User: A tyrosine on one of the target's loops, close to a cysteine and an arginine, marks this site on a bacterial GFA family protein.

The target is: MSRFPLEGGCHCGAVRYVLHKPALSVQHCHCERCRKMTGCMFGTGAVVQRDGVTITGEGNLTAYRSSATFPEMFCKTCGCHLFAYEDSEPTLMYVSAATLDGGAHPGHPPDKESHVYMRSKAQWDRTADDLIKYSTTSPDEIITGLQKAELLDRQ

The starting minibinder is: GFYFLYMLNHLPPDERVDTLELLRELSEKYGFPRIAARAAEAIANPDDPAVVERARETTIRIMRGN

In silico complex, binder last:
Amino acid sequence: MSRFPLEGGCHCGAVRYVLHKPALSVQHCHCERCRKMTGCMFGTGAVVQRDGVTITGEGNLTAYRSSATFPEMFCKTCGCHLFAYEDSEPTLMYVSAATLDGGAHPGHPPDKESHVYMRSKAQWDRTADDLIKYSTTSPDEIITGLQKAELLDRQ
Amino acid sequence: GFYFLYMLNHLPPDERVDTLELLRELSEKYGFPRIAARAAEAIANPDDPAVVERARETTIRIMRGN
Repeated sequence: MSRFPLEGGCHCGAVRYVLHKPALSVQHCHCERCRKMTGCMFGTGAVVQRDGVTITGEGNLTAYRSSATFPEMFCKTCGCHLFAYEDSEPTLMYVSAATLDGGAHPGHPPDKESHVYMRSKAQWDRTADDLIKYSTTSPDEIITGLQKAELLDRQ
Repeated sequence: GFYFLYMLNHLPPDERVDTLELLRELSEKYGFPRIAARAAEAIANPDDPAVVERARETTIRIMRGN
């Protein structure tokens, strides 16, 4: 288990961050977009609470907008992909978990790590770990949201 | 539901259809016909960003209890 807070940042050091709370979940996403955004076999995003992240050097972030609501944030000096936001979820954000110093574990629960969009994985990728692997997204994210909506309707 | 909502707008049409089918199927099962109808519209019009966004917005509103 990692000892908090954790630190991370881009390769050149112009953007740094402190993660004060454990990540809620981690997804290793094999979709084509994630592969092209990172230049890697998959992208590894940690879902974190925004109030648990302190960013230094925010002026060195540049945005790539593939949609009106989803800026991807890079260090404009070295190109490192660091963060992503979903505007409809104002309390949450993604951190590119591989940018944690020393390759530190982001602190998420063991059952909250998965591979997603395996249907789009690179043909020569040899992912062989024992993590749960979904063809697209985890159904549990949808089921949990619908169950919460059902409970709210009854109250 | 953060990852799944994030990915609906970022995926190419052929990839998002599979996620929308899962949403439609589960929404029918759990008794949310408005989400299911919006997902079905987006499946039928996968290249129309406005239709996909309407499905996402309806889902967000209902899951938040608004």

How do they meet?

Reply: The binder's first two helices cover the target's Y117, C31 and R119 and reach a target helix bearing I142 and L146. Every structure and binding effect here is computed, not measured. Each mutant is compared with the incumbent, the best design so far.

User: The binder's T19, in helix 2, hydrogen-bonds to the target's Y117. Would T19→W be expected to raise or lower binding?

Reply: Lower it, by prediction, so the starting design stays. No reliable pose emerges, but tryptophan is probably too bulky to replace a small hydroxyl-bearing side chain here.

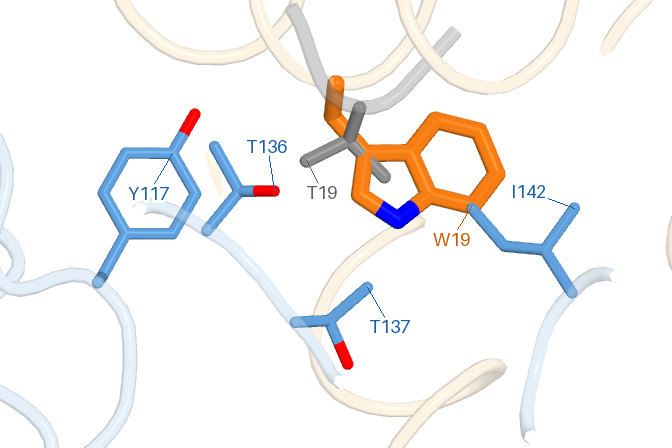
T19→W near the target's Y117 and I142, with the old side chain gray, the new one orange and target residues blue. Only one of the repeated predictions is pictured each time, with dashes for its possible hydrogen bonds; some don't hold up in repeat predictions, and the text doesn't count them.

User: H10, in binder helix 1, rests against the target's R33 and hydrogen-bonds to it. Could H10→V boost binding?

Reply: Yes, a boost is predicted, and this mutant becomes the incumbent. Valine gives up the hydrogen bond, still touches R33 and adds the target's F70. A smaller, nonpolar side chain may fit better between them.

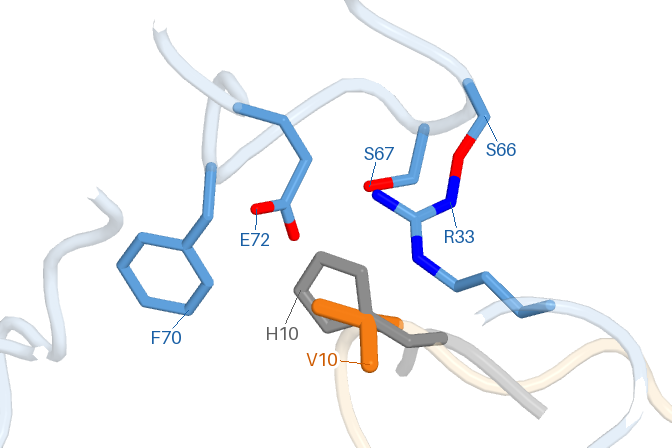
H10→V with the target's R33, S66 and F70.

User: I60, in binder helix 4, touches the target's S88. How does I60→L rate?

Reply: Beneficial in the prediction, so it is kept. Leucine makes no lasting target contact, though elsewhere the binder's D14 gains a salt bridge to the target's R119. The effect may be indirect, since leucine generally suits helices better than isoleucine.

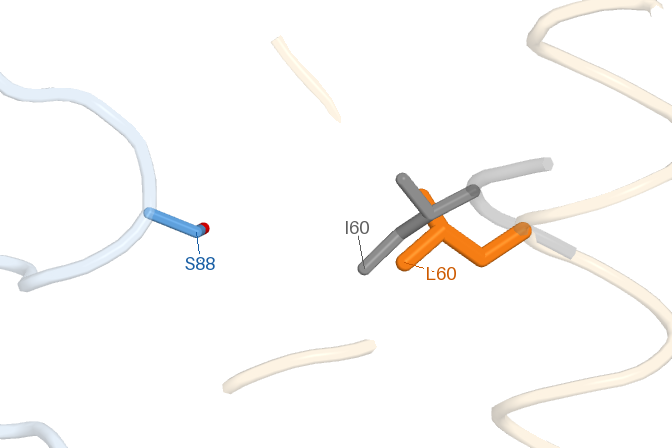
I60→L beside the target's S88.

User: In the incumbent, helix 1's M7 lies against the target's R33. Does M7→E raise or lower binding?

Reply: It is expected to lower it, and methionine stays. Glutamate touches the target's Y117 instead and forms no salt bridge with R33. Tucking an unpaired charge into the interface is probably costly.

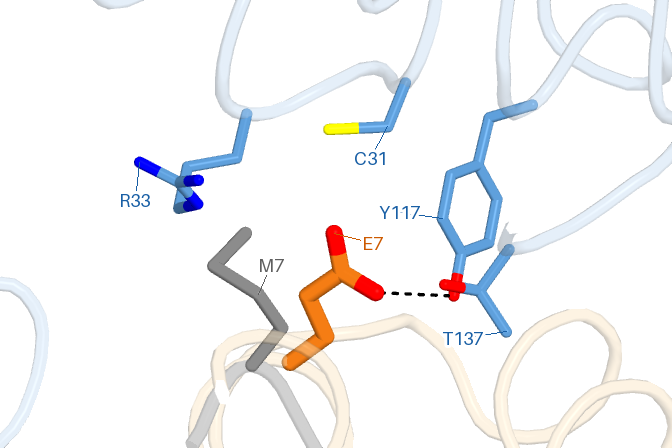
M7→E among the target's C31, R33 and Y117.

User: D14, in binder helix 2, has that salt bridge to the target's R119. Could D14→R strengthen binding?

Reply: No, predicted binding falls sharply, and the swap is dropped. The model finds no trustworthy pose. Reversing the charge presumably turns attraction to R119 into repulsion.

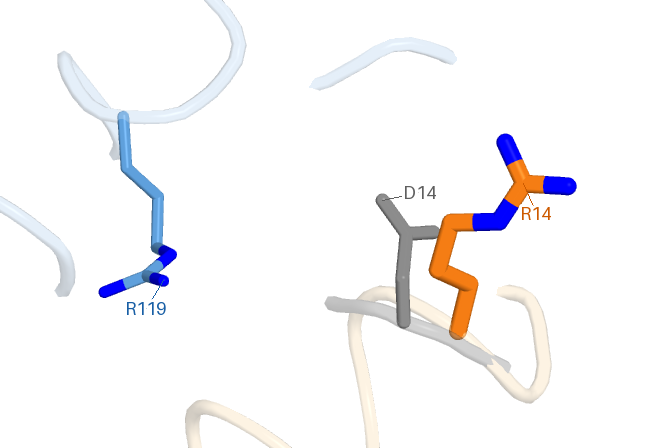
D14→R with the target's R119.

User: The binder's loop residue F32 sits on the target's L146, A149 and E150. What is the verdict on F32→T?

Reply: Very harmful, as computed, so phenylalanine remains. Threonine reaches the same residues, so the list of partners doesn't explain the loss. It probably covers much less of this largely nonpolar patch than the ring does.

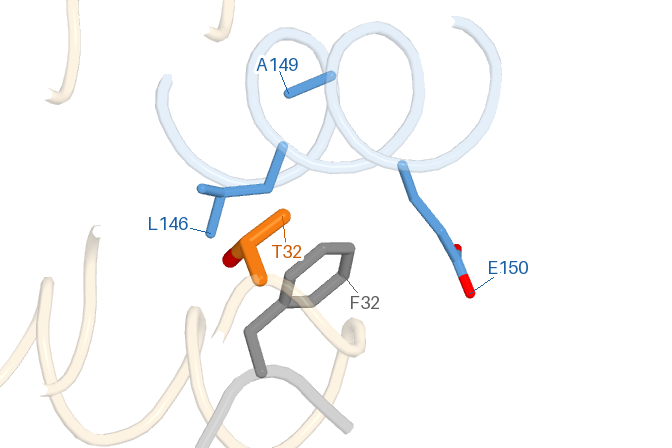
The binder's F32→T against the target's L146, A149 and E150.

User: M63, in binder helix 4, nestles against the target's I142, G145 and L146. Which way would M63→E move binding?

Reply: Steeply down, the prediction says, and the incumbent stands. The pose shifts, and glutamate only grazes the target's E141. A carboxylate seems ill suited to a hydrophobic patch with an acidic neighbour.

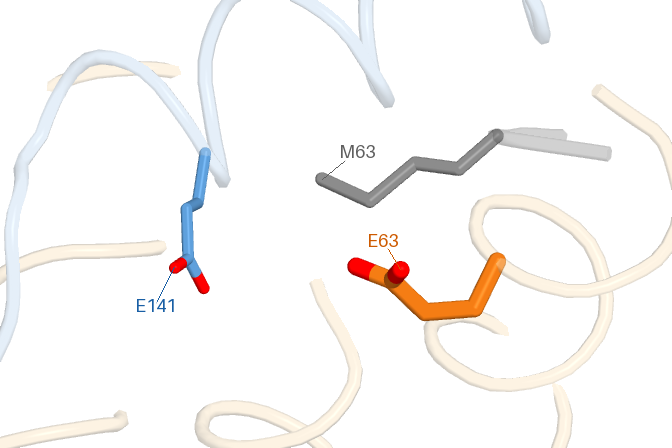
M63→E near the target's E141, with the old binder overlaid on the new pose.

User: L11, in the loop after binder helix 1, contacts the target's C31 and Y117. Might L11→I improve binding?

Reply: No, modelled binding weakens, so leucine stays. The binder adopts a different pose, with isoleucine making no consistent target contact. The two are equally greasy, which suggests shape matters: isoleucine branches closer to the backbone.

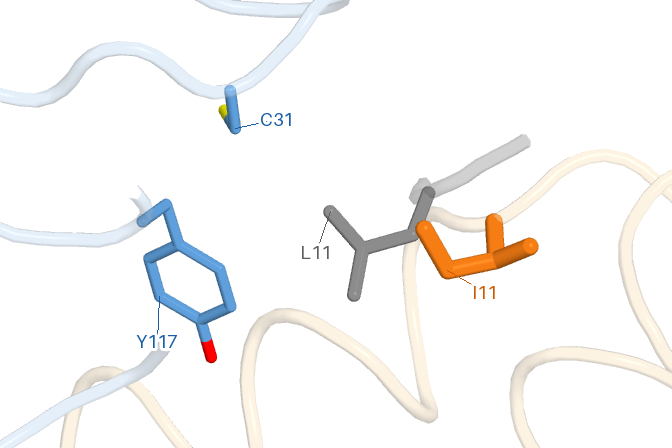
L11→I with the target's C31 and Y117.

User: The binder's V10 currently touches the target's R33 and S66. How would you rate V10→A?

Reply: It is predicted to help, giving a new incumbent. Alanine keeps both contacts, while the binder's Y3 gains a hydrogen bond to R33 and its Y6 backbone gains one to the target's S67. Going from histidine to valine to alanine may let helix 1 settle progressively better.

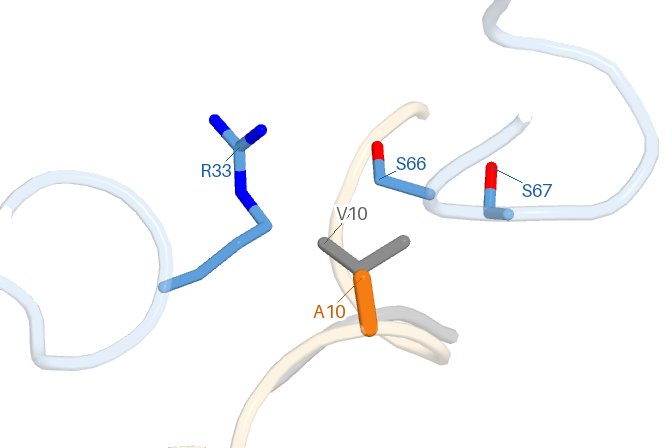
V10→A beside the target's R33, S66 and S67.

User: P12, in the binder's loop, touches the target's E32. Should P12→M raise or lower binding?

Reply: Raise it, according to the model, and it is carried forward. Methionine also touches E32, and an unfavourable close approach between that residue and the binder's E15 disappears. Losing proline's rigid ring may let the loop relax.

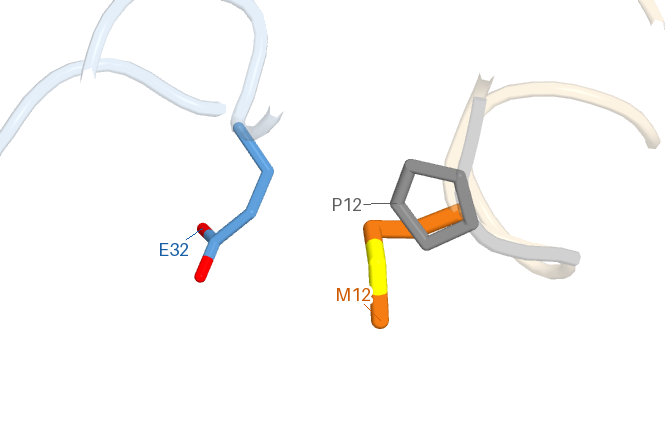
P12→M next to the target's E32.

User: With M12 now against the target's E32, could M12→E boost binding?

Reply: No, it is expected to stay about level, and methionine is retained. Glutamate still touches E32 despite their like charges. The earlier gain therefore seems to owe more to removing proline than to adding methionine.

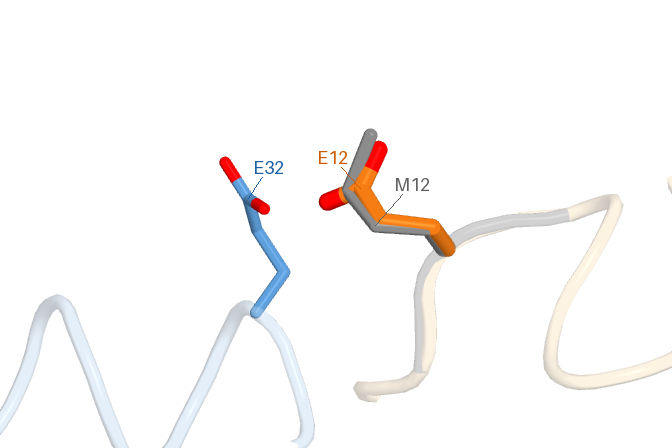
M12→E next to the target's E32.

User: E15, in binder helix 2, touches the target's C31 and S120, hydrogen-bonding to S120 and the backbone of E32. How does E15→D rate?

Reply: Strongly harmful in the calculation, so it is set aside. Aspartate keeps the S120 bond, touches the target's Y117 and forms a salt bridge with R119, but loses C31 and the E32 backbone. One carbon shorter, it apparently cannot span the site.

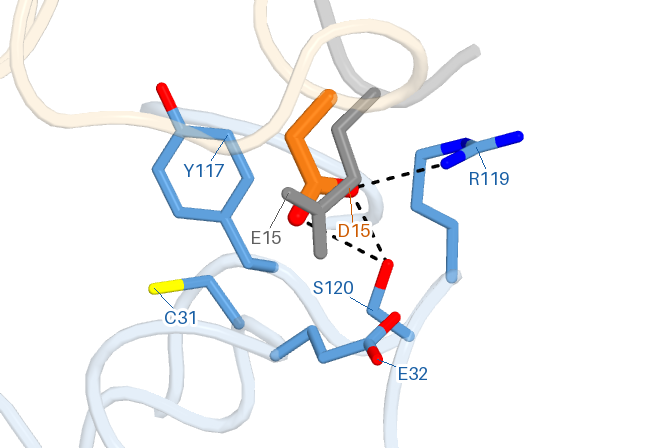
E15→D among the target's C31, E32, R119 and S120.

User: I62, in binder helix 4, just brushes the target's A149. Would I62→M raise or lower binding?

Reply: Neither; predicted binding hardly changes, and isoleucine stays. Methionine only skims the target's A149 and L152, so this position is probably too peripheral for the swap to matter.

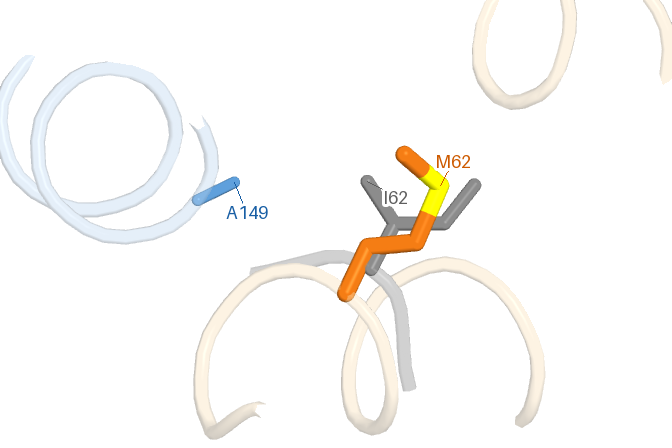
I62→M near the target's A149.

User: F4, in binder helix 1, presses on the target's T137, E141 and I142. Could F4→N strengthen binding?

Reply: No, a reduction is predicted, and the incumbent holds. Asparagine hydrogen-bonds to the target's Q27 and T137 and touches Y117, but lets go of E141 and I142. The new polar bonds evidently fail to repay the lost aromatic packing.

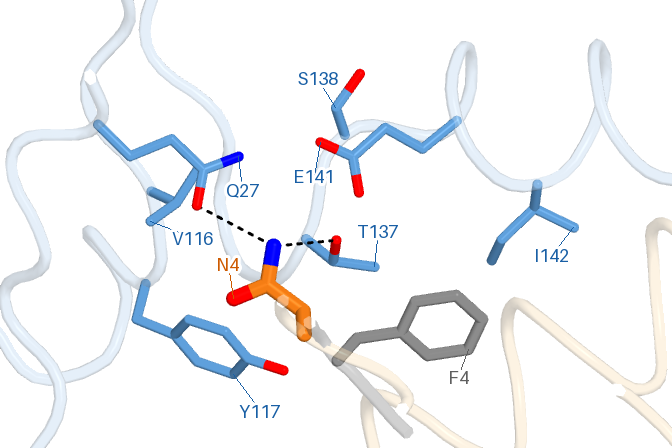
F4→N with the target's Q27, T137, E141 and I142.

User: The binder's E15 still links the target's C31, S120 and E32 backbone. What about E15→R?

Reply: It is predicted to be very damaging and is not kept. The pose moves, and arginine forms a salt bridge with E32 while losing the original contacts. That ion pair seems a poor substitute for hydrogen bonds that need an acceptor such as glutamate.

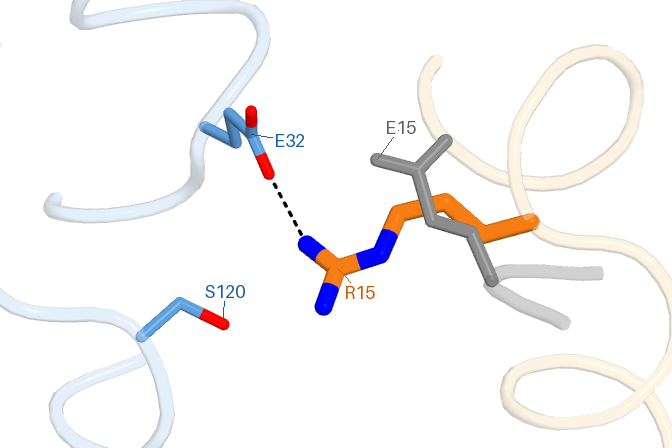
E15→R with the target's E32 and S120, the old binder overlaid on the new pose.

User: From that same glutamate, bonded to the target's S120 and E32 backbone, would E15→V raise or lower binding?

Reply: Lower it greatly, by prediction, so glutamate remains. No dependable pose is found. Valine's short, nonpolar side chain can make neither hydrogen bond, suggesting that both reach and acceptor chemistry matter here.

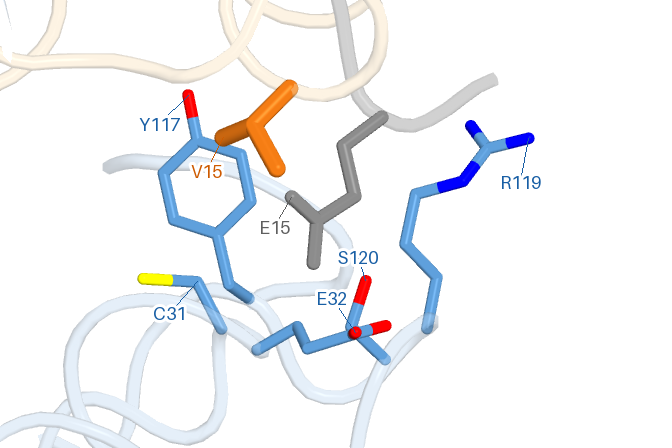
E15→V among the target's C31, E32 and S120.

User: Which design comes out best overall?

Reply: The one carrying H10→A + P12→M + I60→L. It is predicted to bind far better than the start, with a confidently modelled interface.

Its sequence is: GFYFLYMLNALMPDERVDTLELLRELSEKYGFPRIAARAAEAIANPDDPAVVERARETTLRIMRGN

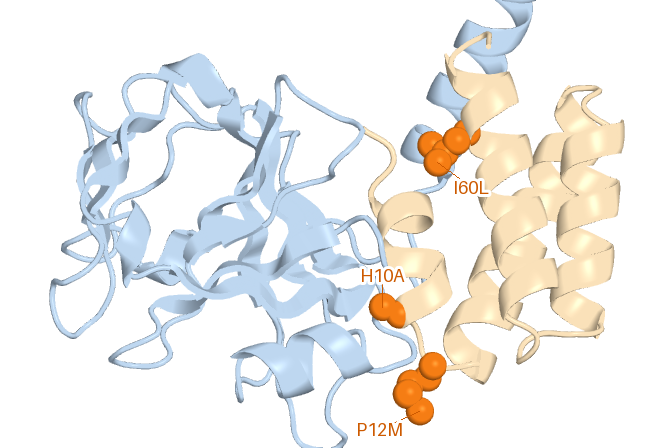
The final complex, with the target pale blue, the binder pale orange and side chains that differ from the start as orange spheres.

User: What does this target want from a binder?

Reply: The predictions favor a precise polar anchor beside broad hydrophobic packing. The anchor is glutamate at binder position 15, reaching the target's S120 and E32 backbone, supported by aspartate at 14 facing R119 and threonine at 19 facing Y117. For packing, they favor phenylalanine at 4 and 32 and methionine at 63 along the target helix bearing I142 and L146, plus methionine at 7 and leucine at 11 by the target's C31 and Y117.

They also favor a small residue at binder position 10, leucine at 60, and methionine or glutamate over proline at 12. They argue against bulk at 19, positive charge at 14, acids at 7 or 63, and small polar replacements for the phenylalanines. Even conservative swaps at 11 and 15 carry a predicted cost, and a new salt bridge or hydrogen bond is no guarantee of a gain.